# Designing a minibinder against a Cytophagales STAS/SEC14 domain protein

A proline set within a helix marked this site, with nonpolar side chains around it and acidic residues to either side. The target was a STAS/SEC14 domain-containing protein from Cytophagales, and the binder a 63-residue miniprotein. Both the structures and the binding verdicts drawn from them were computed, not measured.

Target sequence: MEDTIVLYEDTHLKSTFFTTKKYILNYWTGSGFLTDELFKEGMTGVAKAALEHDAKGILVNTLKFDLPISPELQQWYNENIVPMHLAAGITRMAFLLTDDFYAQLSIEQTMAEQQAKAQVTQYFNDYAKAEQWLMAPDSGLL

Starting binder: SLNFAHAYFYPGKTPREILEKMKSILENVIAELEAKEQTEKNKEALERARYRYDLVVEMLAQL

Predicted starting complex, target first:
Amino acid sequence: MEDTIVLYEDTHLKSTFFTTKKYILNYWTGSGFLTDELFKEGMTGVAKAALEHDAKGILVNTLKFDLPISPELQQWYNENIVPMHLAAGITRMAFLLTDDFYAQLSIEQTMAEQQAKAQVTQYFNDYAKAEQWLMAPDSGLL
Amino acid sequence: SLNFAHAYFYPGKTPREILEKMKSILENVIAELEAKEQTEKNKEALERARYRYDLVVEMLAQL
Repeated sequence: MEDTIVLYEDTHLKSTFFTTKKYILNYWTGSGFLTDELFKEGMTGVAKAALEHDAKGILVNTLKFDLPISPELQQWYNENIVPMHLAAGITRMAFLLTDDFYAQLSIEQTMAEQQAKAQVTQYFNDYAKAEQWLMAPDSGLL
Repeated sequence: SLNFAHAYFYPGKTPREILEKMKSILENVIAELEAKEQTEKNKEALERARYRYDLVVEMLAQL
């Protein structure tokens, strides 16, 4: 039987911790009108809750996510959220994307080296593959 | 396992800056958990936070 804990929920975001599988699912609902301030509020709420739990990764369901991420919002995320994720022991981020966006991004990843990050990030168009990667052992991987 | 073996640089920050922010975050987490009723859940969370704090302090000493 799968145990879950709801870490955060508002109109725009539901965050669920799968306690046996050791990952957090962030589900962006696509409901309502998402703003930078609501994005910050949701990300802060999830990260603060995660600090009291033992998640190892986060799966982000972006299929309905419609907020443009400005460079300024990305900088805020990197400065305020990522350190809390790391302090909570979270080192893997899996993003679930639409097939079209996944195909375009995979071409770009083949042709470009990403800037070094404190967390390992991977992109998927298949939930089961994302989950499998989040649950994989850390040993020997970079 | 230490996260540095699997982590990439956080843009615009040094490893020391990241670790010091993690240390500060964990100090606050520990203080908040110590103030709560010591249920088994809260004791486990506190033990994890203290373990993580000790790892961060050790990583800082290695820099």

In the starting model, the binder's second helix laid Lys21, Met22, Ile25, Leu26 and Val29 across that proline, Pro83, and the target's Leu51, Met84, Leu86 and Ala87. From the third helix, binder Arg48 and Arg52 hydrogen-bonded to the target's backbone, while binder Lys36 formed a salt bridge with target Glu52. Each round applied one or two swaps to the current lead, initially this design.

## Round 1: Ala7→Phe/Arg52→Trp

After Ala7→Phe/Arg52→Trp, the binder was predicted to bind far more loosely. Binder Arg52 had hydrogen-bonded to the backbone of target His53 and Ala88, while Ala7 had no steady contact. The variant could not be placed reliably. Losing arginine's flexible reach was a plausible cause, though the swaps were not separated.

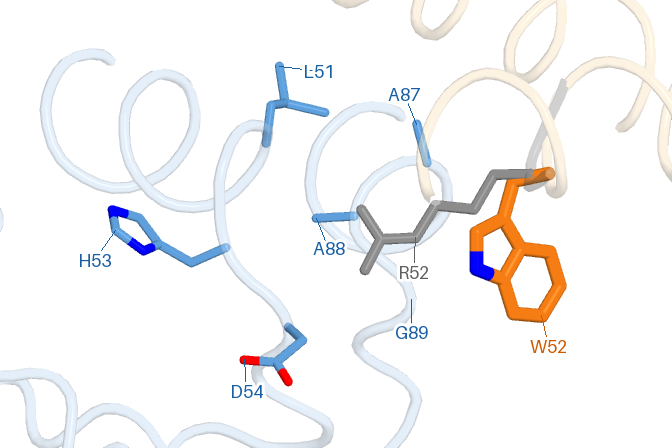
Arg52→Trp overlaid on the earlier pose near target His53 and Ala88, with the old side chain gray, the new one orange and target residues blue. These views use one predicted model apiece and draw its polar contacts as dashes; only those that persist from model to model count as bonds in the text.

## Round 2: Ala5→Gly/Leu26→Tyr

With Ala5→Gly/Leu26→Tyr in place, modelled binding was much weaker, and no dependable pose emerged. Binder Leu26 had rested on target Ala87, whereas Ala5 made no lasting contact. Tyrosine may have been too bulky against that alanine, or glycine may have loosened the first helix.

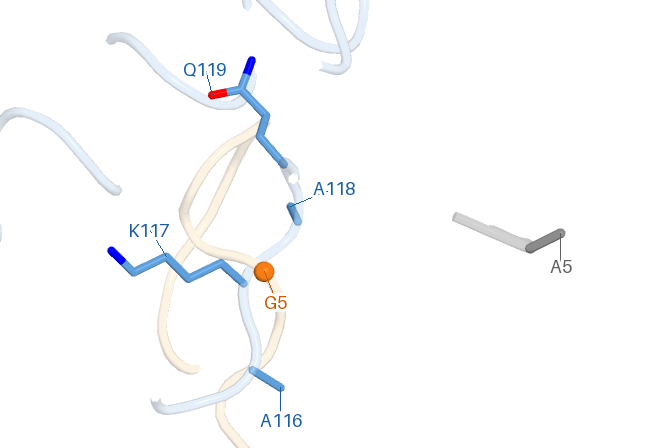
Ala5→Gly overlaid on the earlier pose near target Ala116, Lys117, Ala118 and Gln119.

## Round 3: His6→Phe/Ile25→Arg

Relative to the current lead, His6→Phe/Ile25→Arg made a poorer predicted binder. Its position on the target became uncertain. Binder His6 had no regular partner, but Ile25 had sat against target Leu51, Pro83 and Met84. Burying a charge among those nonpolar residues was the likelier problem.

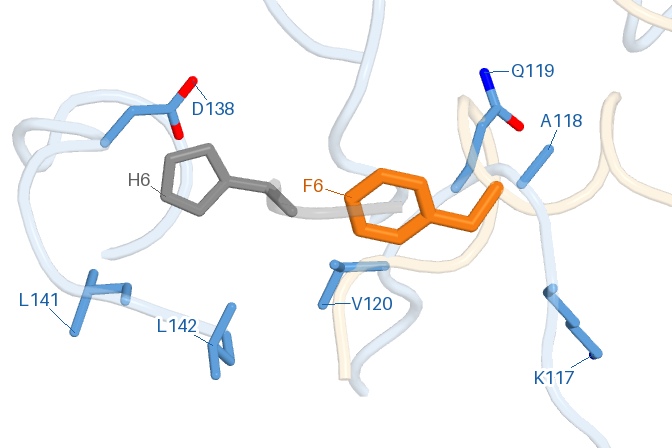
His6→Phe overlaid on the earlier pose near target Lys117, Ala118, Gln119 and Val120.

## Round 4: His6→Phe/Tyr10→Phe

For His6→Phe/Tyr10→Phe, the predicted call was little change in binding. Binder Tyr10 had contacted target Asn78 and Val82, hydrogen-bonding to the former's backbone. In a shifted pose, Phe10 lacked that bond but lay against target Val82, Pro83 and Leu86, and Phe6 met target Gln74. New packing may have offset the lost bond. The starting design remained the lead.

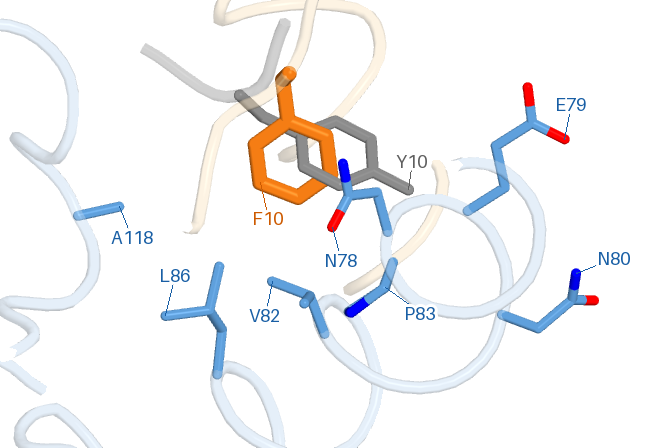
Tyr10→Phe beside target Asn78, Val82, Pro83 and Leu86.

## Round 5: Phe9→Leu/Ile25→Lys

For the Phe9→Leu/Ile25→Lys variant, the expected strength of binding shrank sharply. No trustworthy pose was found. Binder Phe9 had lacked a steady contact, so suspicion again fell on a charge replacing Ile25 against target Leu51, Pro83 and Met84.

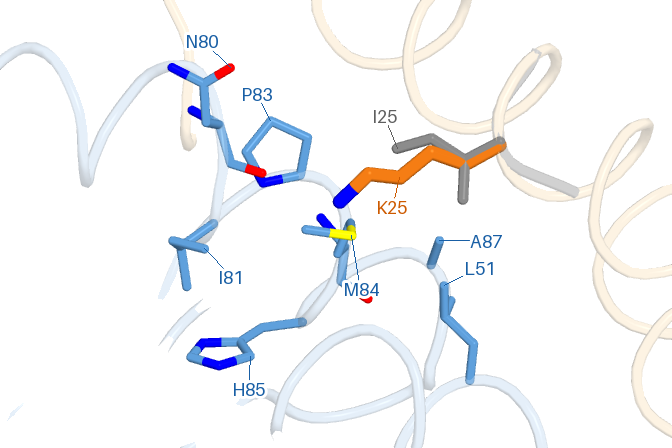
Ile25→Lys overlaid on the earlier pose near target Leu51, Pro83 and Met84.

## Round 6: Arg52→Phe

The prediction placed Arg52→Phe far below the current lead. This lone swap left the binder without a reliable pose. Phenylalanine's side chain cannot donate hydrogen bonds, which suggested that arginine's links to the backbone of target His53 and Ala88 helped anchor the third helix.

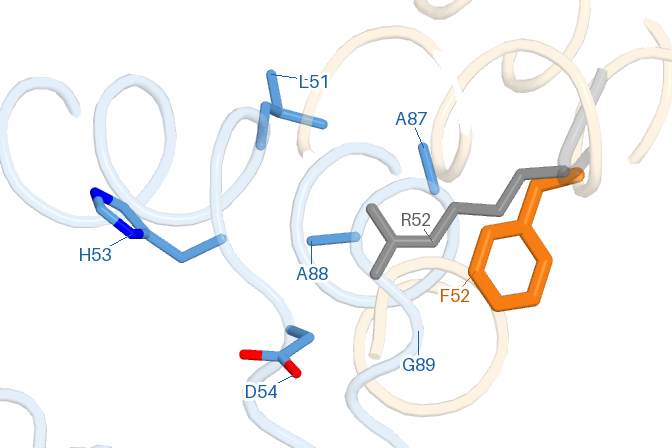
Arg52→Phe overlaid on the earlier pose near target His53, Asp54 and Ala88.

## Round 7: Leu33→Phe

After Leu33→Phe, the binder was expected to bind more loosely. Binder Leu33 had only grazed target Glu52, and the variant's placement was uncertain. So faint a contact did not explain the loss.

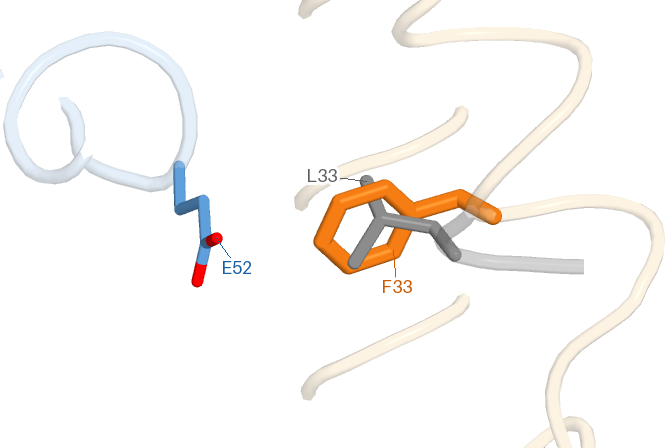
Leu33→Phe beside target Glu52.

## Round 8: Tyr8→Gln

Once Tyr8→Gln was introduced, modelled binding stayed about as before. Binder Tyr8 had brushed target Ala116, Ala118 and Gln119, and glutamine brushed target Asn78 instead. The ring apparently contributed little at this stage. The swap was not kept.

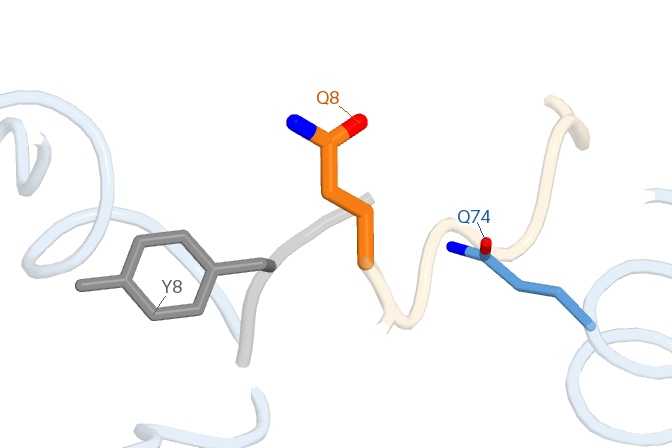
Tyr8→Gln near target Gln74, with the old binder overlaid on the new pose.

## Round 9: Glu32→Asp/Arg52→Lys

Against the current lead, Glu32→Asp/Arg52→Lys gave a roughly equivalent predicted binder. Although the pose shifted, binder Lys52 kept both hydrogen bonds to the backbone of target His53 and Ala88, so another long, positive donor seemed able to replace arginine. Binder Glu32 had sat near the like-charged target Glu52; the shorter Asp32 made no steady contact, with no evident net gain. Neither swap was carried forward.

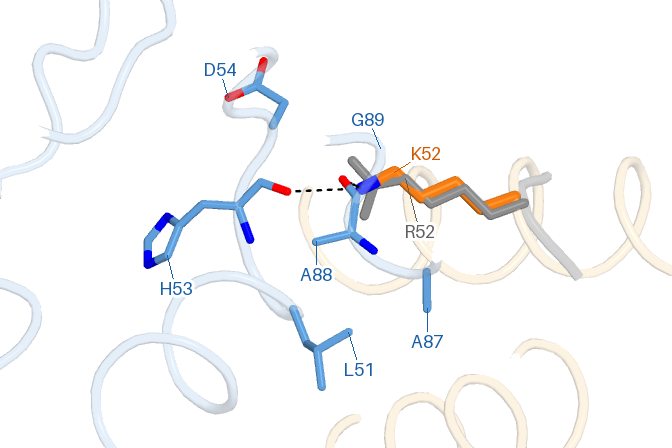
Arg52→Lys beside target His53, Asp54 and Ala88.

## Round 10: Ala7→Glu/Leu26→Phe

The computed verdict on Ala7→Glu/Leu26→Phe was greatly reduced binding, with no convincing pose. As in round 2, a ring replaced binder Leu26 against target Ala87, hinting at limited room. Binder Ala7 had no steady contact, but its new charge could not be ruled out as a cause.

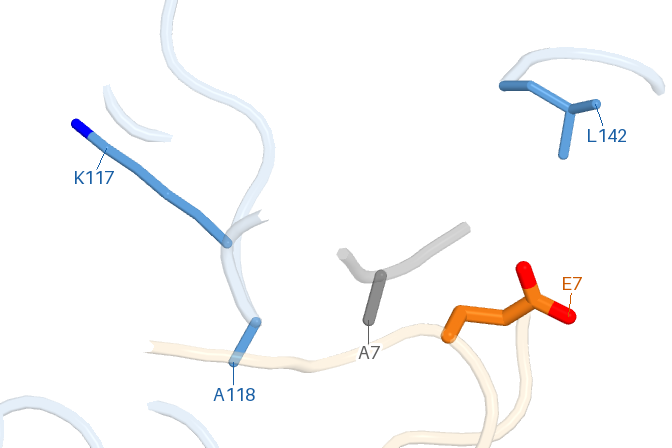
Ala7→Glu overlaid on the earlier pose near target Lys117, Ala118 and Leu142.

## Round 11: Arg52→Leu

With Arg52→Leu, predicted binding strength fell steeply, and the binder could not be docked with confidence. Leucine is smaller than phenylalanine, so ring bulk alone seemed not to explain round 6. Both lack a donor for the backbone of target His53 and Ala88.

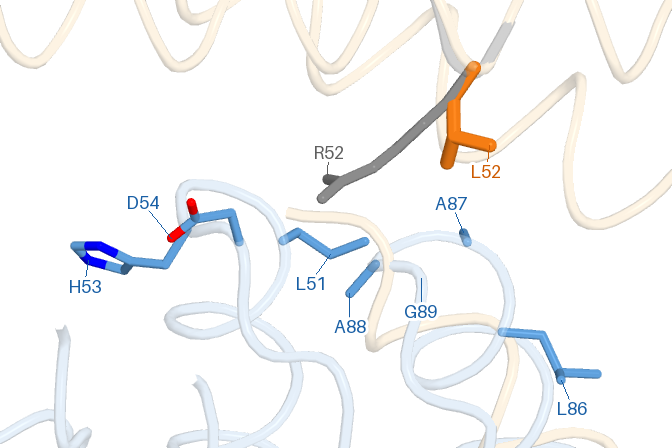
Arg52→Leu overlaid on the earlier pose near target His53, Ala87 and Ala88.

## Round 12: Lys21→Thr/Arg52→Ile

Modelling put Lys21→Thr/Arg52→Ile far beneath the current lead, again without a settled pose. Binder Lys21 had hydrogen-bonded to the backbone of target Glu79 and leaned on Pro83, probably beyond threonine's reach. Isoleucine also removed the donor at binder position 52, so both swaps may have contributed.

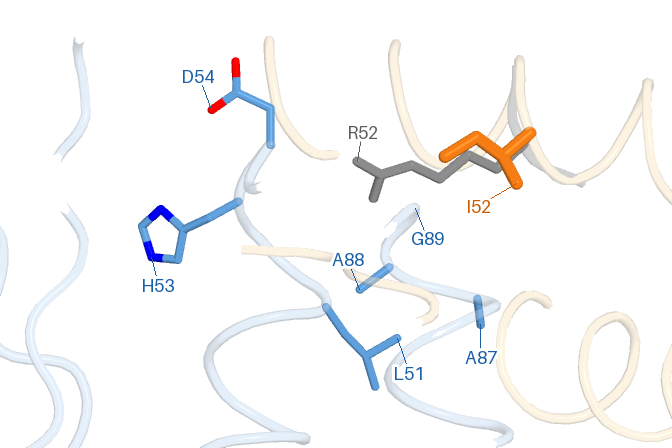
Arg52→Ile overlaid on the earlier pose near target His53, Asp54 and Ala88.

## Round 13: Lys41→His

After Lys41→His, the binder was predicted to bind tighter. Binder Lys41, in the third helix, had scarcely reached target His53. Histidine packed against both His53 and Glu52 of the target and hydrogen-bonded to the latter, so a compact polar ring seemed to suit this edge. The like-charge approach of binder Glu32 to target Glu52 also disappeared. This variant became the current lead.

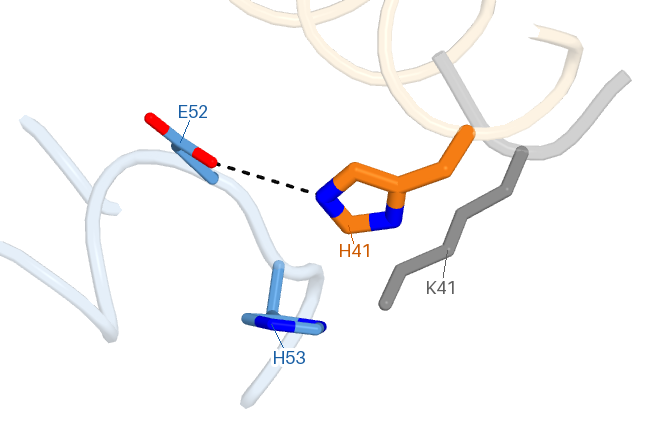
Lys41→His beside target Glu52 and His53.

## Round 14: Ala7→His/Arg52→Phe

Once Ala7→His/Arg52→Phe was applied, expected binding was far looser and the pose unresolved. Binder Ala7 had lightly touched target Gln74, Tyr77 and Asn78. Arg52→Phe had done similar harm alone, so the missing bonds to target His53 and Ala88 probably sufficed to explain it.

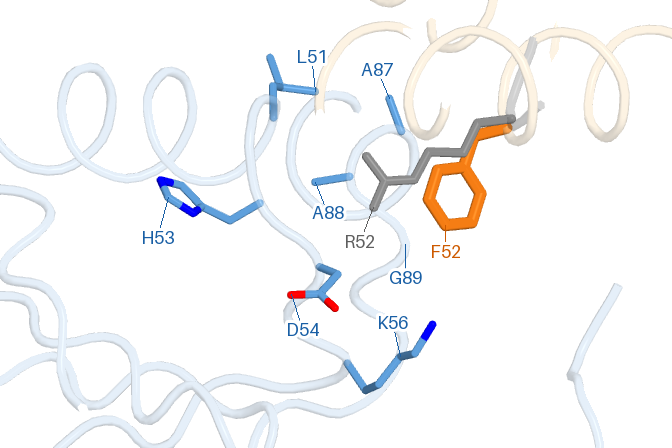
Arg52→Phe overlaid on the earlier pose near target His53, Lys56 and Ala88.

## Round 15: Phe4→Asn/Ile25→Val

Compared with the current lead, Phe4→Asn/Ile25→Val produced a poorer predicted binder in a shifted pose. In the lead's model, binder Phe4 nestled among target Phe39, Val60, Thr62, Phe65 and Phe95; asparagine held none of these. Binder Val25 kept target Leu51, Met84 and Ala87 but lost Pro83. Both swaps gave up nonpolar packing, and either could have been responsible.

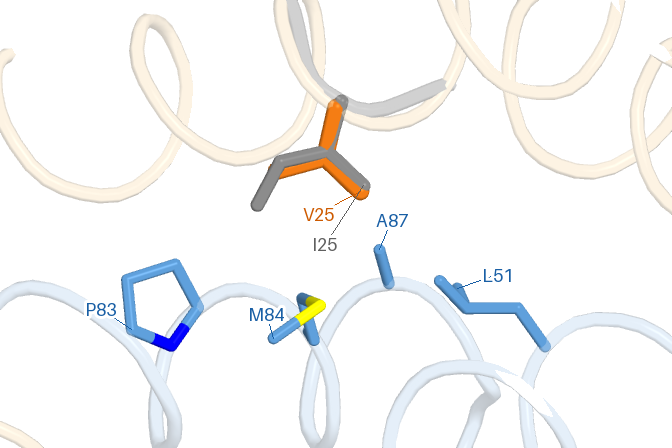
Ile25→Val beside target Leu51, Pro83, Met84 and Ala87.

## Round 16: His6→Pro

For His6→Pro, the prediction was essentially unchanged binding. Binder His6 lost the hydrogen bond it had made to target Glu108, and proline found no steady partner. Binder Lys21 regained its bond to the backbone of target Glu79, perhaps compensating. The lead stayed the same.

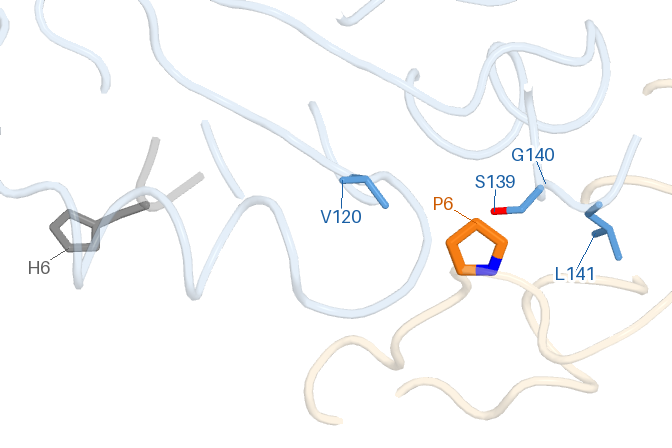
His6→Pro near target Val120, Ser139, Gly140 and Leu141, with the old binder overlaid on the new pose.

## Round 17: Leu2→Tyr/Phe9→Ala

For the Leu2→Tyr/Phe9→Ala variant, predicted binding strength grew. Binder Leu2 had no steady contact, whereas Tyr2 packed against target Phe101. Binder Phe9 had skimmed target Asn78 and Tyr123, and Ala9 hydrogen-bonded to Asn78 through its own backbone. Binder Ala5 and Ala7 also reached target Phe95 and Gln74, respectively. Aromatic pairing, a less crowded loop or both may have helped. The two swaps joined the lead.

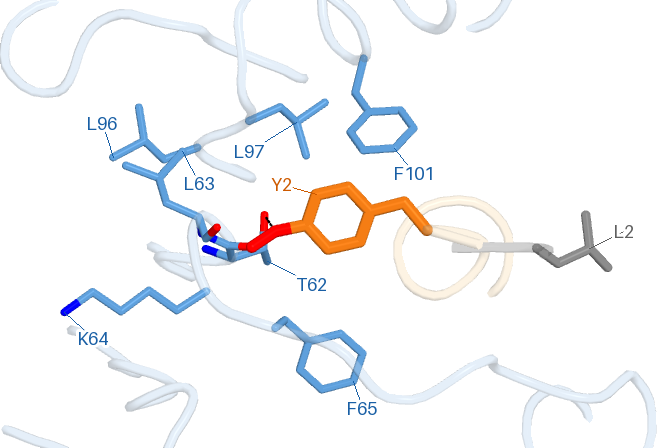
Leu2→Tyr near target Phe65, Leu97 and Phe101, with the old binder overlaid on the new pose.

## Round 18: Lys13→Ile/Ser24→Gly

The prediction ranked Lys13→Ile/Ser24→Gly above the current lead. Binder Lys13, in a loop, had hardly met target Glu79, whereas Ile13 packed against it, perhaps using the glutamate's nonpolar stem. Neither residue at binder position 24 made steady contact. Binder Lys21 gained packing on target Glu79, and Met22 on Pro83. However, binder His41 lost its packing and Arg52 its hydrogen bond with target His53, and binder Glu32 again neared target Glu52. Both swaps were kept, their separate effects unknown.

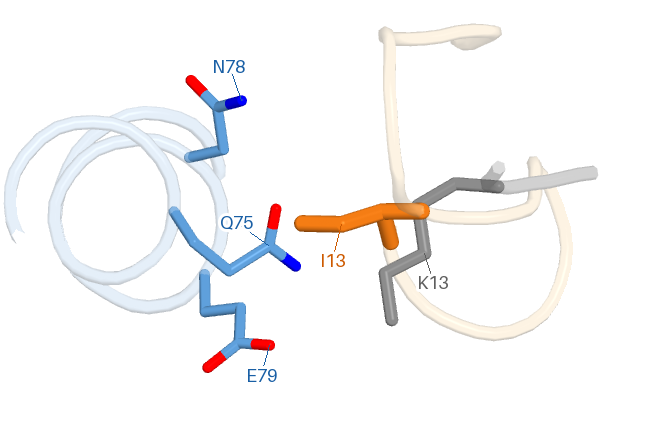
Lys13→Ile beside target Gln75, Asn78 and Glu79.

## The resulting design

The best design overall came from round 18 and carried Leu2→Tyr/Phe9→Ala/Lys13→Ile/Ser24→Gly/Lys41→His. It was predicted to bind far better than the start, with a confidently modelled interface.

Final binder: SYNFAHAYAYPGITPREILEKMKGILENVIAELEAKEQTEHNKEALERARYRYDLVVEMLAQL

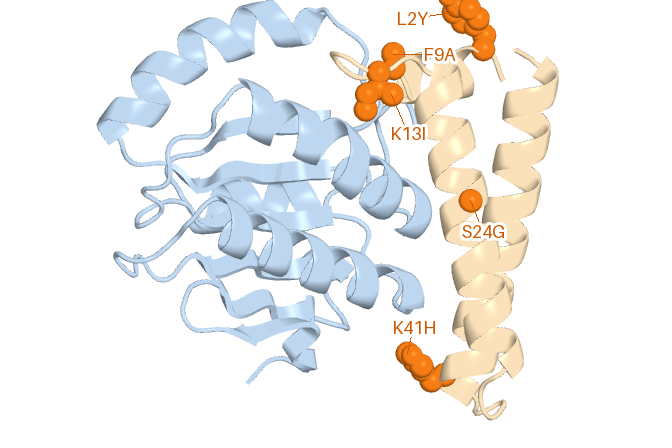
The whole final complex, with the target pale blue, the binder pale orange and side chains that differ from the start as orange spheres.

## What the target wants from a binder

The predictions favored nonpolar side chains at binder positions 22, 25, 26 and 29, covering target Leu51, Pro83, Met84, Leu86 and Ala87. Variants with a charge or valine at 25, or a ring at 26, fared worse, although each carried a second swap.

The clearest preference was for a long, positive donor at binder position 52, arginine or lysine, directed at the backbone of target Ala88. Aromatic and aliphatic replacements there were consistently disfavored, as was phenylalanine at 33. Binder Lys36 and Arg48 engaged target Glu52 throughout the comparison of start and finish, though neither was varied.

Around target Asn78 and Glu79, the predictions favored designs with a small residue at binder position 9, isoleucine at 13 and lysine at 21. Histidine at 41 was the only swap predicted to help on its own, and tyrosine at 2 came in a favorable pair, but neither featured among the final model's main contacts. The first helix changed partners between models, so the favored course was to preserve the nonpolar center and the bonds to the target's backbone while tuning the edges.